Nanobody mutations against a Streptomyces DUF6415 protein

A phenylalanine projects from a helix in the middle of this site, with arginines and a leucine nearby and an acidic loop to one side. The target is a DUF6415 family natural product biosynthesis protein from Streptomyces, and the binder is a 122-residue nanobody. Every structure and effect on binding here came from computation, not experiment.

Target: MTAPASKVVPLDLETMRACADRTLANDAEVLSPDVLETLTLQLHGHLMLAVPEVETVGQALPEDSVARACARFCVGEARLRLSAQPGRSLSARIAQSQRLARSVRALCDHYENDDHQCPNAPE

Starting binder: QVQLQESGGGLVQAGGSLRLSCAVSGSTFSIRYMGWYRQAPGKQREFVASILDMIPDEYRDSVKGRFTISRDNAKNTVYLQMNSLKPEDTAVYYCNAMRTGGGSPDRPFMYWGQGTQVTVSS

Modelled complex:
């Protein structure tokens, strides 16, 4: 986060991360279907707000940098996850919400311009 | 393991065209984010174009309007159509792919092909 702006950028990272952390918690499978649906709608809203902001931050990175490539990848993955239709089973719905939550975390990290995000080695 | 194989490079006159192909094989993981980079002797590897699933994502400014990235999901192959080639396009062209590790997009795996030489003569 930079100091020169007179006002903090509007993304509420604390709230976004809390929502994602709740969805990814070890006991997430015991959530009622109603709570899962609520978390999923919140995650969707967080992604809708964060994607364009991270895209803007990424565009300021050098064109050939790995960091820009990773930010573009994260934005692209988030857009694909937003458009995905999950299966009807509870396990499929939980898995989709967890994918959304991981994207929320990743976008928060890119928004804060966290330089430690390097690509993993090939499997 | 994911493997990327480029083809279609060669020698071409300035103003000519080439079409590069990158075939994806290996792992059962879906690879949706792919692209092309290039490296001329003595220079840094530079970004050329990227594609997300079937939709072109970004082009280097110097190639916009001349190069087109596309994808054939049935063949799991990404293409780079290069028109109006210039001597400054001479480079080894590398196919690139990115995927999530364990569902986490902030730490993607990044894969590279072996490269294919493109030489544009005056």
């Amino acid at each position: 986060m930079t100091a020169p702006a007179s006002k903090v950028v509007p993304l509420d990272l604390e709230t976004m991360r809390a929502c994602a952390d709740r969805t990814l918690a070890n006991d997430a499978e015991v959530l009622s279907p109603d709570v899962l649906e609520t978390l999923t709608l919140q995650l969707h809203g967080h992604l809708m707000l964060a994607v364009p902001e991270v895209e803007t931050v990424g565009q300021a990175l050098p064109e050939d940098s790995v960091a820009r490539a990773c930010a573009r990848f994260c934005v692209g993955e988030a857009r694909l996850r937003l458009s995905a239709q999950p299966g009807r089973s509870l396990s499929a719905r939980i898995a989709q919400s967890q994918r959304l939550a991981r994207s929320v975390r990743a976008l928060c990290d890119h928004y804060e311009n966290d330089d430690h995000q390097c690509p993993n080695a090939p499997e | 393991q994911v493997q990327l194989q480029e083809s279609g490079g060669g020698l071409v006159q300035a103003g000519g065209s080439l079409r590069l192909s990158c075939a994806v094989s290996g792992s059962t993981f879906s690879i949706r984010y792919m692209g092309w980079y290039r490296q001329a002797p003595g220079k840094q590897r530079e970004f050329v174009a990227s594609i997300l699933d079937m939709i072109p994502d970004e082009y280097r400014d110097s190639v916009k309007g001349r190069f087109t990235i596309s994808r054939d999901n049935a063949k799991n192959t990404v293409y780079l159509q290069m028109n109006s080639l210039k001597p400054e396009d001479t480079a080894v062209y590398y196919c690139n792919a990115m995927r999530t590790g364990g569902g986490s997009p902030d730490r993607p795996f990044m894969y590279w092909g072996q490269g294919t030489q493109v030489t544009v003569s005056s």

Numbering is sequential along each chain, with no antibody scheme, and all mutations are in the binder. At the start, binder Tyr33, Met98, Thr100 and Pro108 surrounded that phenylalanine, Phe73. Binder Glu58 formed salt bridges with target Arg68 and Arg72, as did binder Arg60 with target Glu63 and Asp64.

The binder with R107G and M110S, both in CDR3, was predicted to bind less avidly than the start, which remained the current lead. Binder Arg107 had no stable contact, nor did the glycine. Position 110 went from grazing target Ala69, Pro119 and Asn120 to grazing Gln117 through Pro119. The pose shifted and binder Arg32 left target Leu80, but the local contacts explained little.

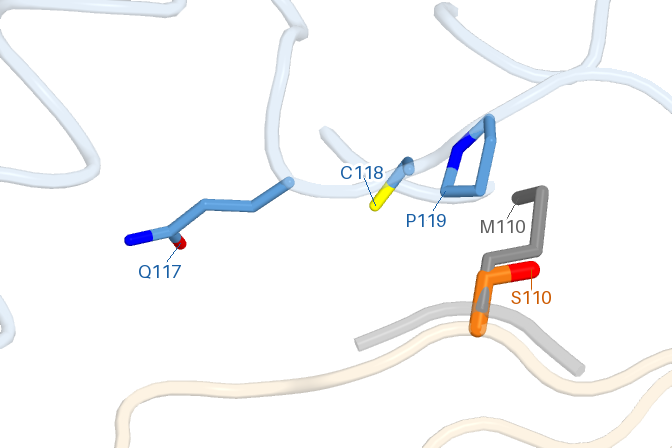
M110S near target Gln117, Cys118 and Pro119, with the old binder laid onto the new pose (old side chain gray, new orange, target blue). These views use one predicted model apiece and draw its polar contacts as dashes; only those that persist from model to model count as bonds in the text.

The mutant with R32N in CDR1, D53L in CDR2 and S104N in CDR3 showed a computed gain in affinity and became the current lead. Binder Asp53 had lacked a steady partner, whereas Leu53 packed against target Leu80, which the shortened residue 32 now only brushed. Binder Met54 settled against target Arg79 and Leu80, while position 104 lost a faint contact. Better hydrophobic coverage of Leu80 plausibly helped, though no mutation was isolated.

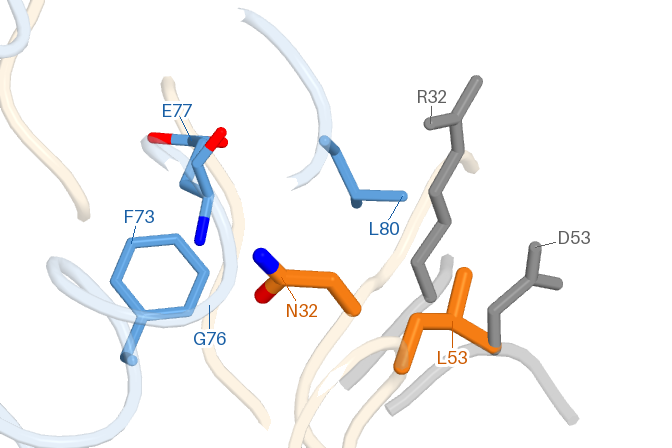
R32N and D53L with target Phe73, Gly76, Glu77 and Leu80.

When N32F and the CDR2 mutation L52R went in, predicted affinity fell sharply. Binder Phe32 found no lasting contact. Binder Leu52 had rested against target Arg72, which the new arginine only skimmed, and neighboring Leu53 lost target Leu80. A positive charge probably suited this arginine-rich helix poorly.

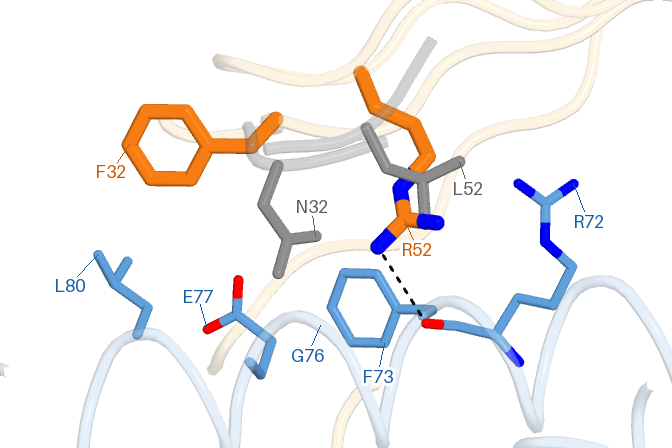
L52R and N32F with target Arg72, Phe73 and Leu80.

Modeling suggested that, upon S50G in CDR2 and D106R and P108F in CDR3, the binder lost much of its affinity. Position 106 traded target Arg102 for a salt bridge to Asp109, but sat near target Arg17 and Arg105. Binder Phe108 kept the proline's contacts with target Phe73 and Cys118 and added Cys70, while position 50 lost its light touch on target Arg72. Repulsion and loosened CDR2 packing may have outweighed the additions.

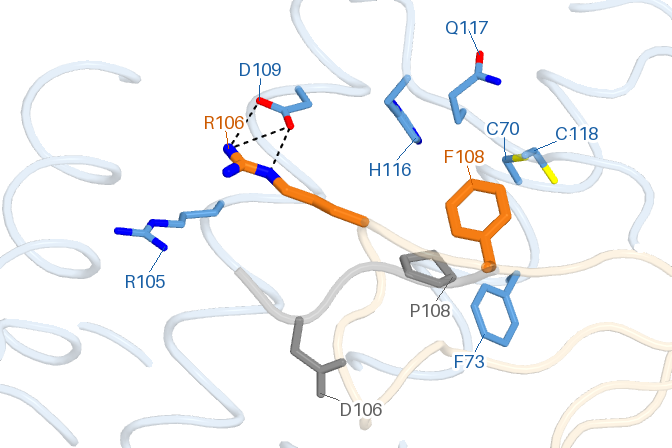
P108F and D106R with target Cys70, Phe73, Arg105 and Asp109.

With D106S and M110A, the binder was expected to bind more avidly than the current lead, and both were carried forward. Position 106 moved from target Arg102 to Ala106. Binder Ala110 gave up methionine's packing and its backbone hydrogen bonds to target Pro119 and Ala121, while binder Asn32 gained a hydrogen bond to target Glu77. Given those losses, the contacts did not fully explain the improvement.

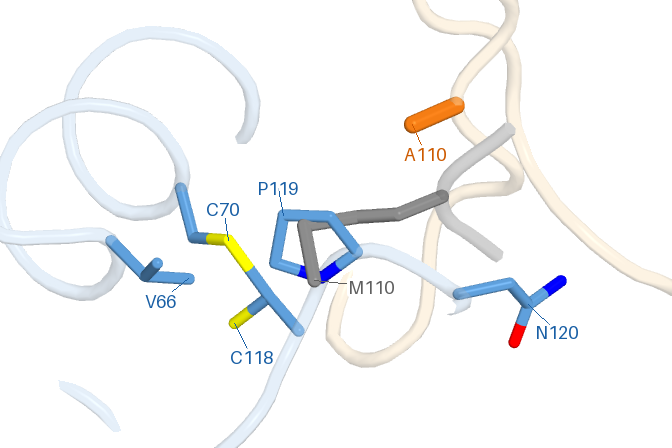
M110A with target Val66, Cys118, Pro119 and Asn120.

The mutant combining L52D and E58G in CDR2 with T100R in CDR3 showed a large computed loss in affinity and could not be placed reliably on the target. Previously, binder Leu52 had packed against target Arg72, Glu58 had paired with target Arg68 and Arg72, and Thr100 had hydrogen-bonded to target Glu77. Losing any of these could have mattered.

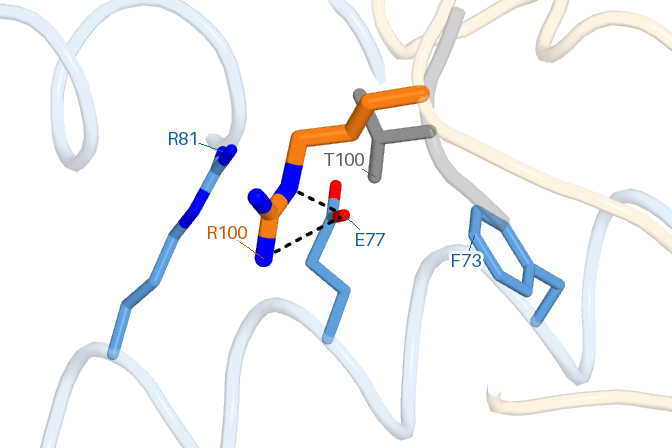
T100R with target Phe73, Glu77 and Arg81.

When E58I, R107S and P108R were introduced, predicted affinity dropped steeply, again without a trustworthy pose. Binder Arg107 had no steady contact to lose. Likelier causes were the removal of the Glu58 charge and the replacement of binder Pro108, which had sat against target Phe73 and Cys118.

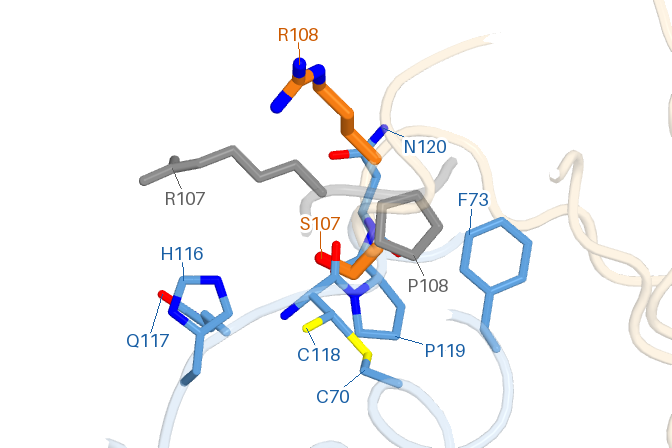
P108R and R107S, laid onto the earlier design's pose, with target Phe73, Gln117 and Cys118.

Upon R99N and P108Q in CDR3, modeling suggested a large loss of affinity, and the binding mode was uncertain. Binder Arg99 had merely brushed target Phe73, whereas Pro108 had packed against it. I would suspect the proline, whose ring offers both nonpolar surface and loop rigidity.

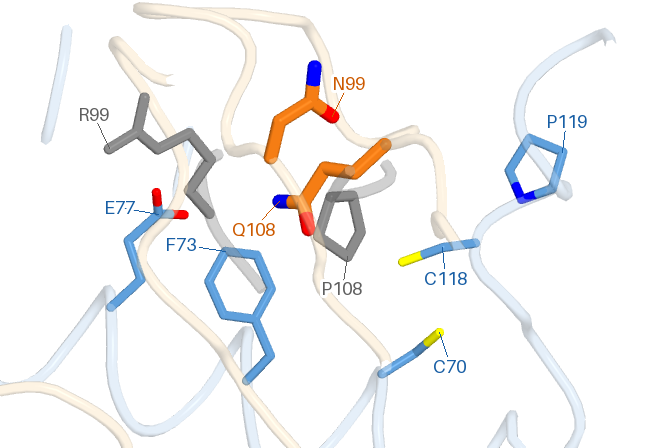
P108Q and R99N with target Cys70, Phe73 and Cys118.

The binder with R99G and F109I in CDR3 was predicted to bind about as avidly as the current lead, which stayed in place. Position 99 still grazed target Phe73, so its arginine looked dispensable. Position 109 lost its packing against target Asn120, perhaps offset by framework Arg45 and Trp112 reaching target Ala121.

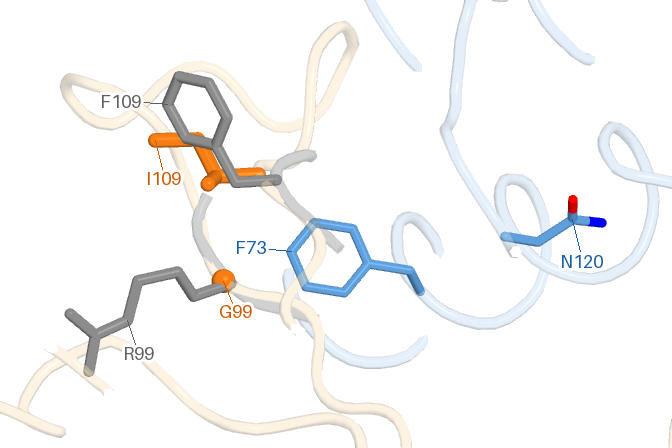
F109I and R99G with target Phe73 and Asn120.

Mutant T100P with F109L gave essentially no change in computed affinity and was not kept. Binder Pro100 exchanged threonine's hydrogen bond to target Glu77 for packing against Phe73 and Glu77. Binder Leu109 left target Asn120 and just reached Pro119. Binder Leu53 and Met54 also slipped off target Leu80, at no evident net cost.

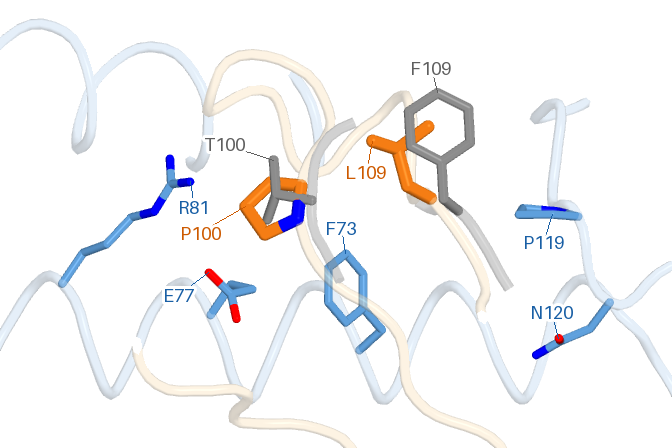
T100P and F109L with target Phe73, Glu77, Pro119 and Asn120.

With L52F and L53E in the binder, predicted affinity fell. Position 52 moved from target Arg72 to Gly76, Glu77 and Leu80, and binder Ser50 lost its hydrogen bond to Arg72. Binder Glu53 still lay against target Leu80, but a carboxylate was presumably a poorer partner for it than leucine.

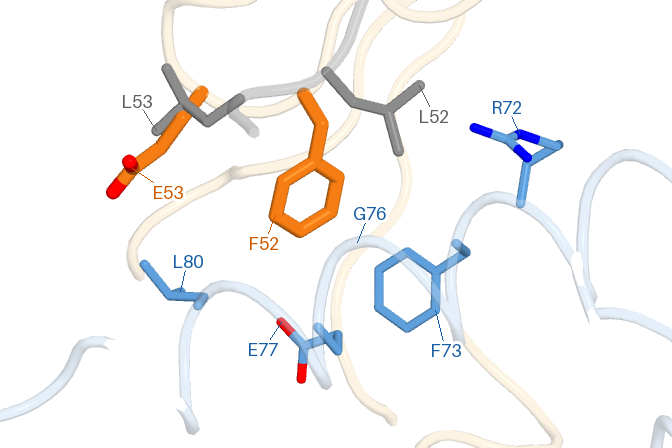
L52F and L53E with target Arg72, Gly76, Glu77 and Leu80.

Modeling indicated that Y33K in CDR1, together with L52E, cost the binder affinity. Binder Lys33 kept contact with target Phe73 and added a hydrogen bond to the Ala69 backbone, but lacked tyrosine's ring. Binder Glu52 lost leucine's packing against target Arg72 and formed no salt bridge, so an opposite charge nearby was apparently not enough.

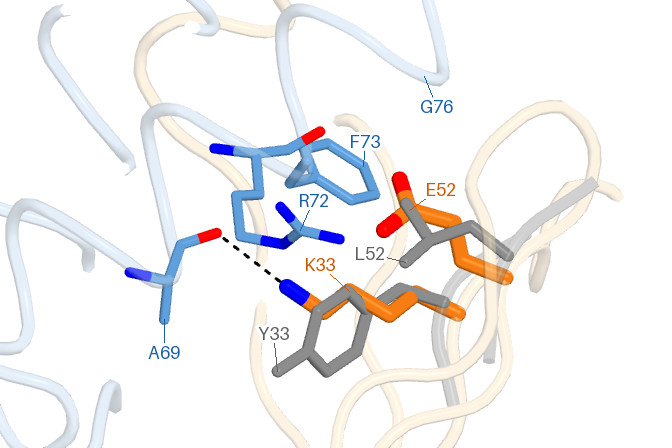
Y33K and L52E with target Ala69, Arg72 and Phe73.

The binder with L52V and I55V in CDR2 was expected to bind more avidly, and became the current lead. Binder Val52 retained the packing against target Arg72. Position 55 narrowed from target Arg72, Val75 and Gly76 to Val75 alone, and binder Tyr33 regained target Ala69. Smaller hydrophobic side chains may have seated the loop more comfortably.

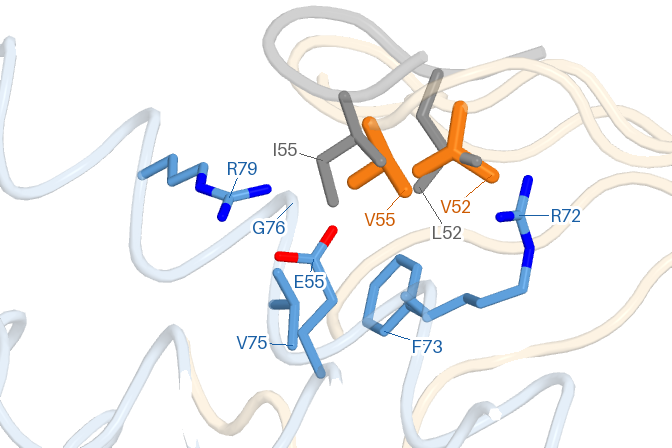
I55V and L52V with target Arg72, Val75 and Gly76.

The mutant carrying V55A, N104L and S106G showed a computed loss in affinity. Binder Ala55 no longer packed against target Val75, suggesting alanine was too short. Positions 104 and 106 had made only glancing contacts, and Leu104 kept none. Binder Met54 and Gly103 also lost their backbone hydrogen bonds to target Arg79 and Arg81, respectively.

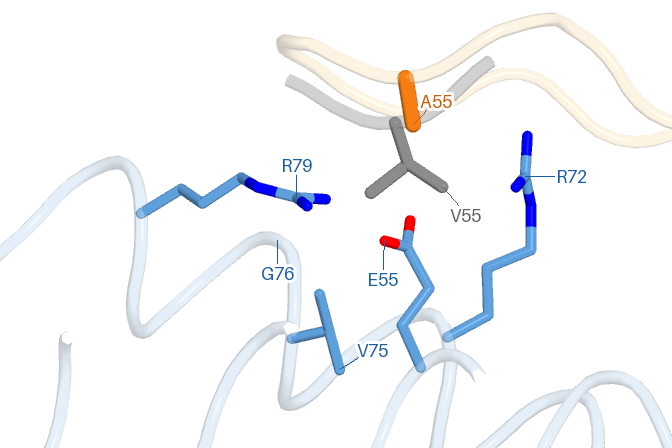
V55A with target Glu55, Arg72, Val75 and Arg79.

When L53H, S106T and R107K went in, predicted affinity declined. Binder His53 stayed on target Leu80 but was more polar than leucine, Thr106 remained peripheral, and position 107 moved from target Gln117 to Pro119. The hydrogen bonds from binder Asn32 and Ser50 to target Glu77 and Arg72 disappeared, which may have contributed.

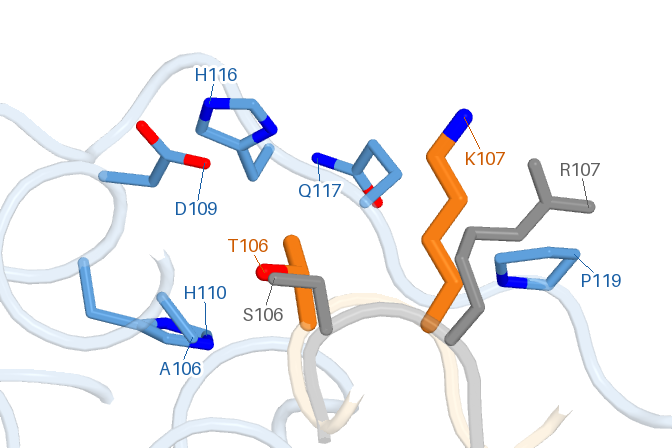
S106T and R107K with target Ala106, Asp109, Gln117 and Pro119.

The best design overall carried R32N, L52V, D53L, I55V, S104N, D106S and M110A. It was predicted to bind far better than the start, with a confidently modeled interface.

Final binder: QVQLQESGGGLVQAGGSLRLSCAVSGSTFSINYMGWYRQAPGKQREFVASIVLMVPDEYRDSVKGRFTISRDNAKNTVYLQMNSLKPEDTAVYYCNAMRTGGGNPSRPFAYWGQGTQVTVSS

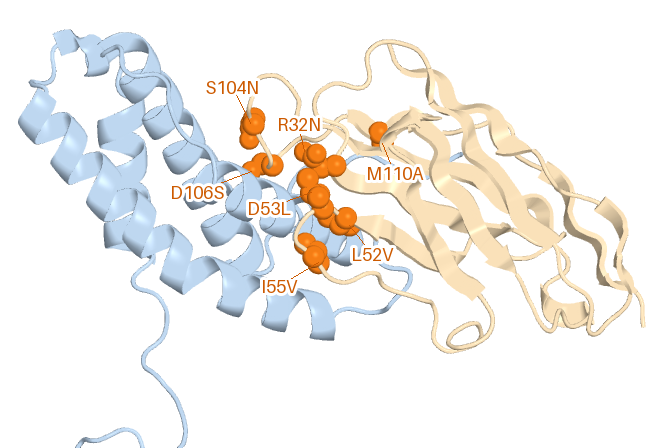
The final complex, with the target pale blue, the binder pale orange and side chains that differ from the start as orange spheres.

The predictions favored a binder that enclosed target Phe73 with Tyr33, Met98, Pro108 and either threonine or proline at 100. Along target Arg72, Val75 and Leu80, they favored aliphatic CDR2 side chains: valines at 52 and 55, leucine at 53 and methionine at 54. Polar support came from binder Glu58 against target Arg68 and Arg72, binder Arg60 against the acidic loop, and hydrogen bonds from binder Asn32 and Ser50. Serine at 106 and alanine at 110 did well together, and positions 99 and 109 tolerated change.

The predictions disfavored charged or aromatic residues at binder position 52, polar ones at 53, alanine at 55, and especially mutants replacing Glu58 or Pro108. Because mutations always came in groups, each of these preferences remains an inference.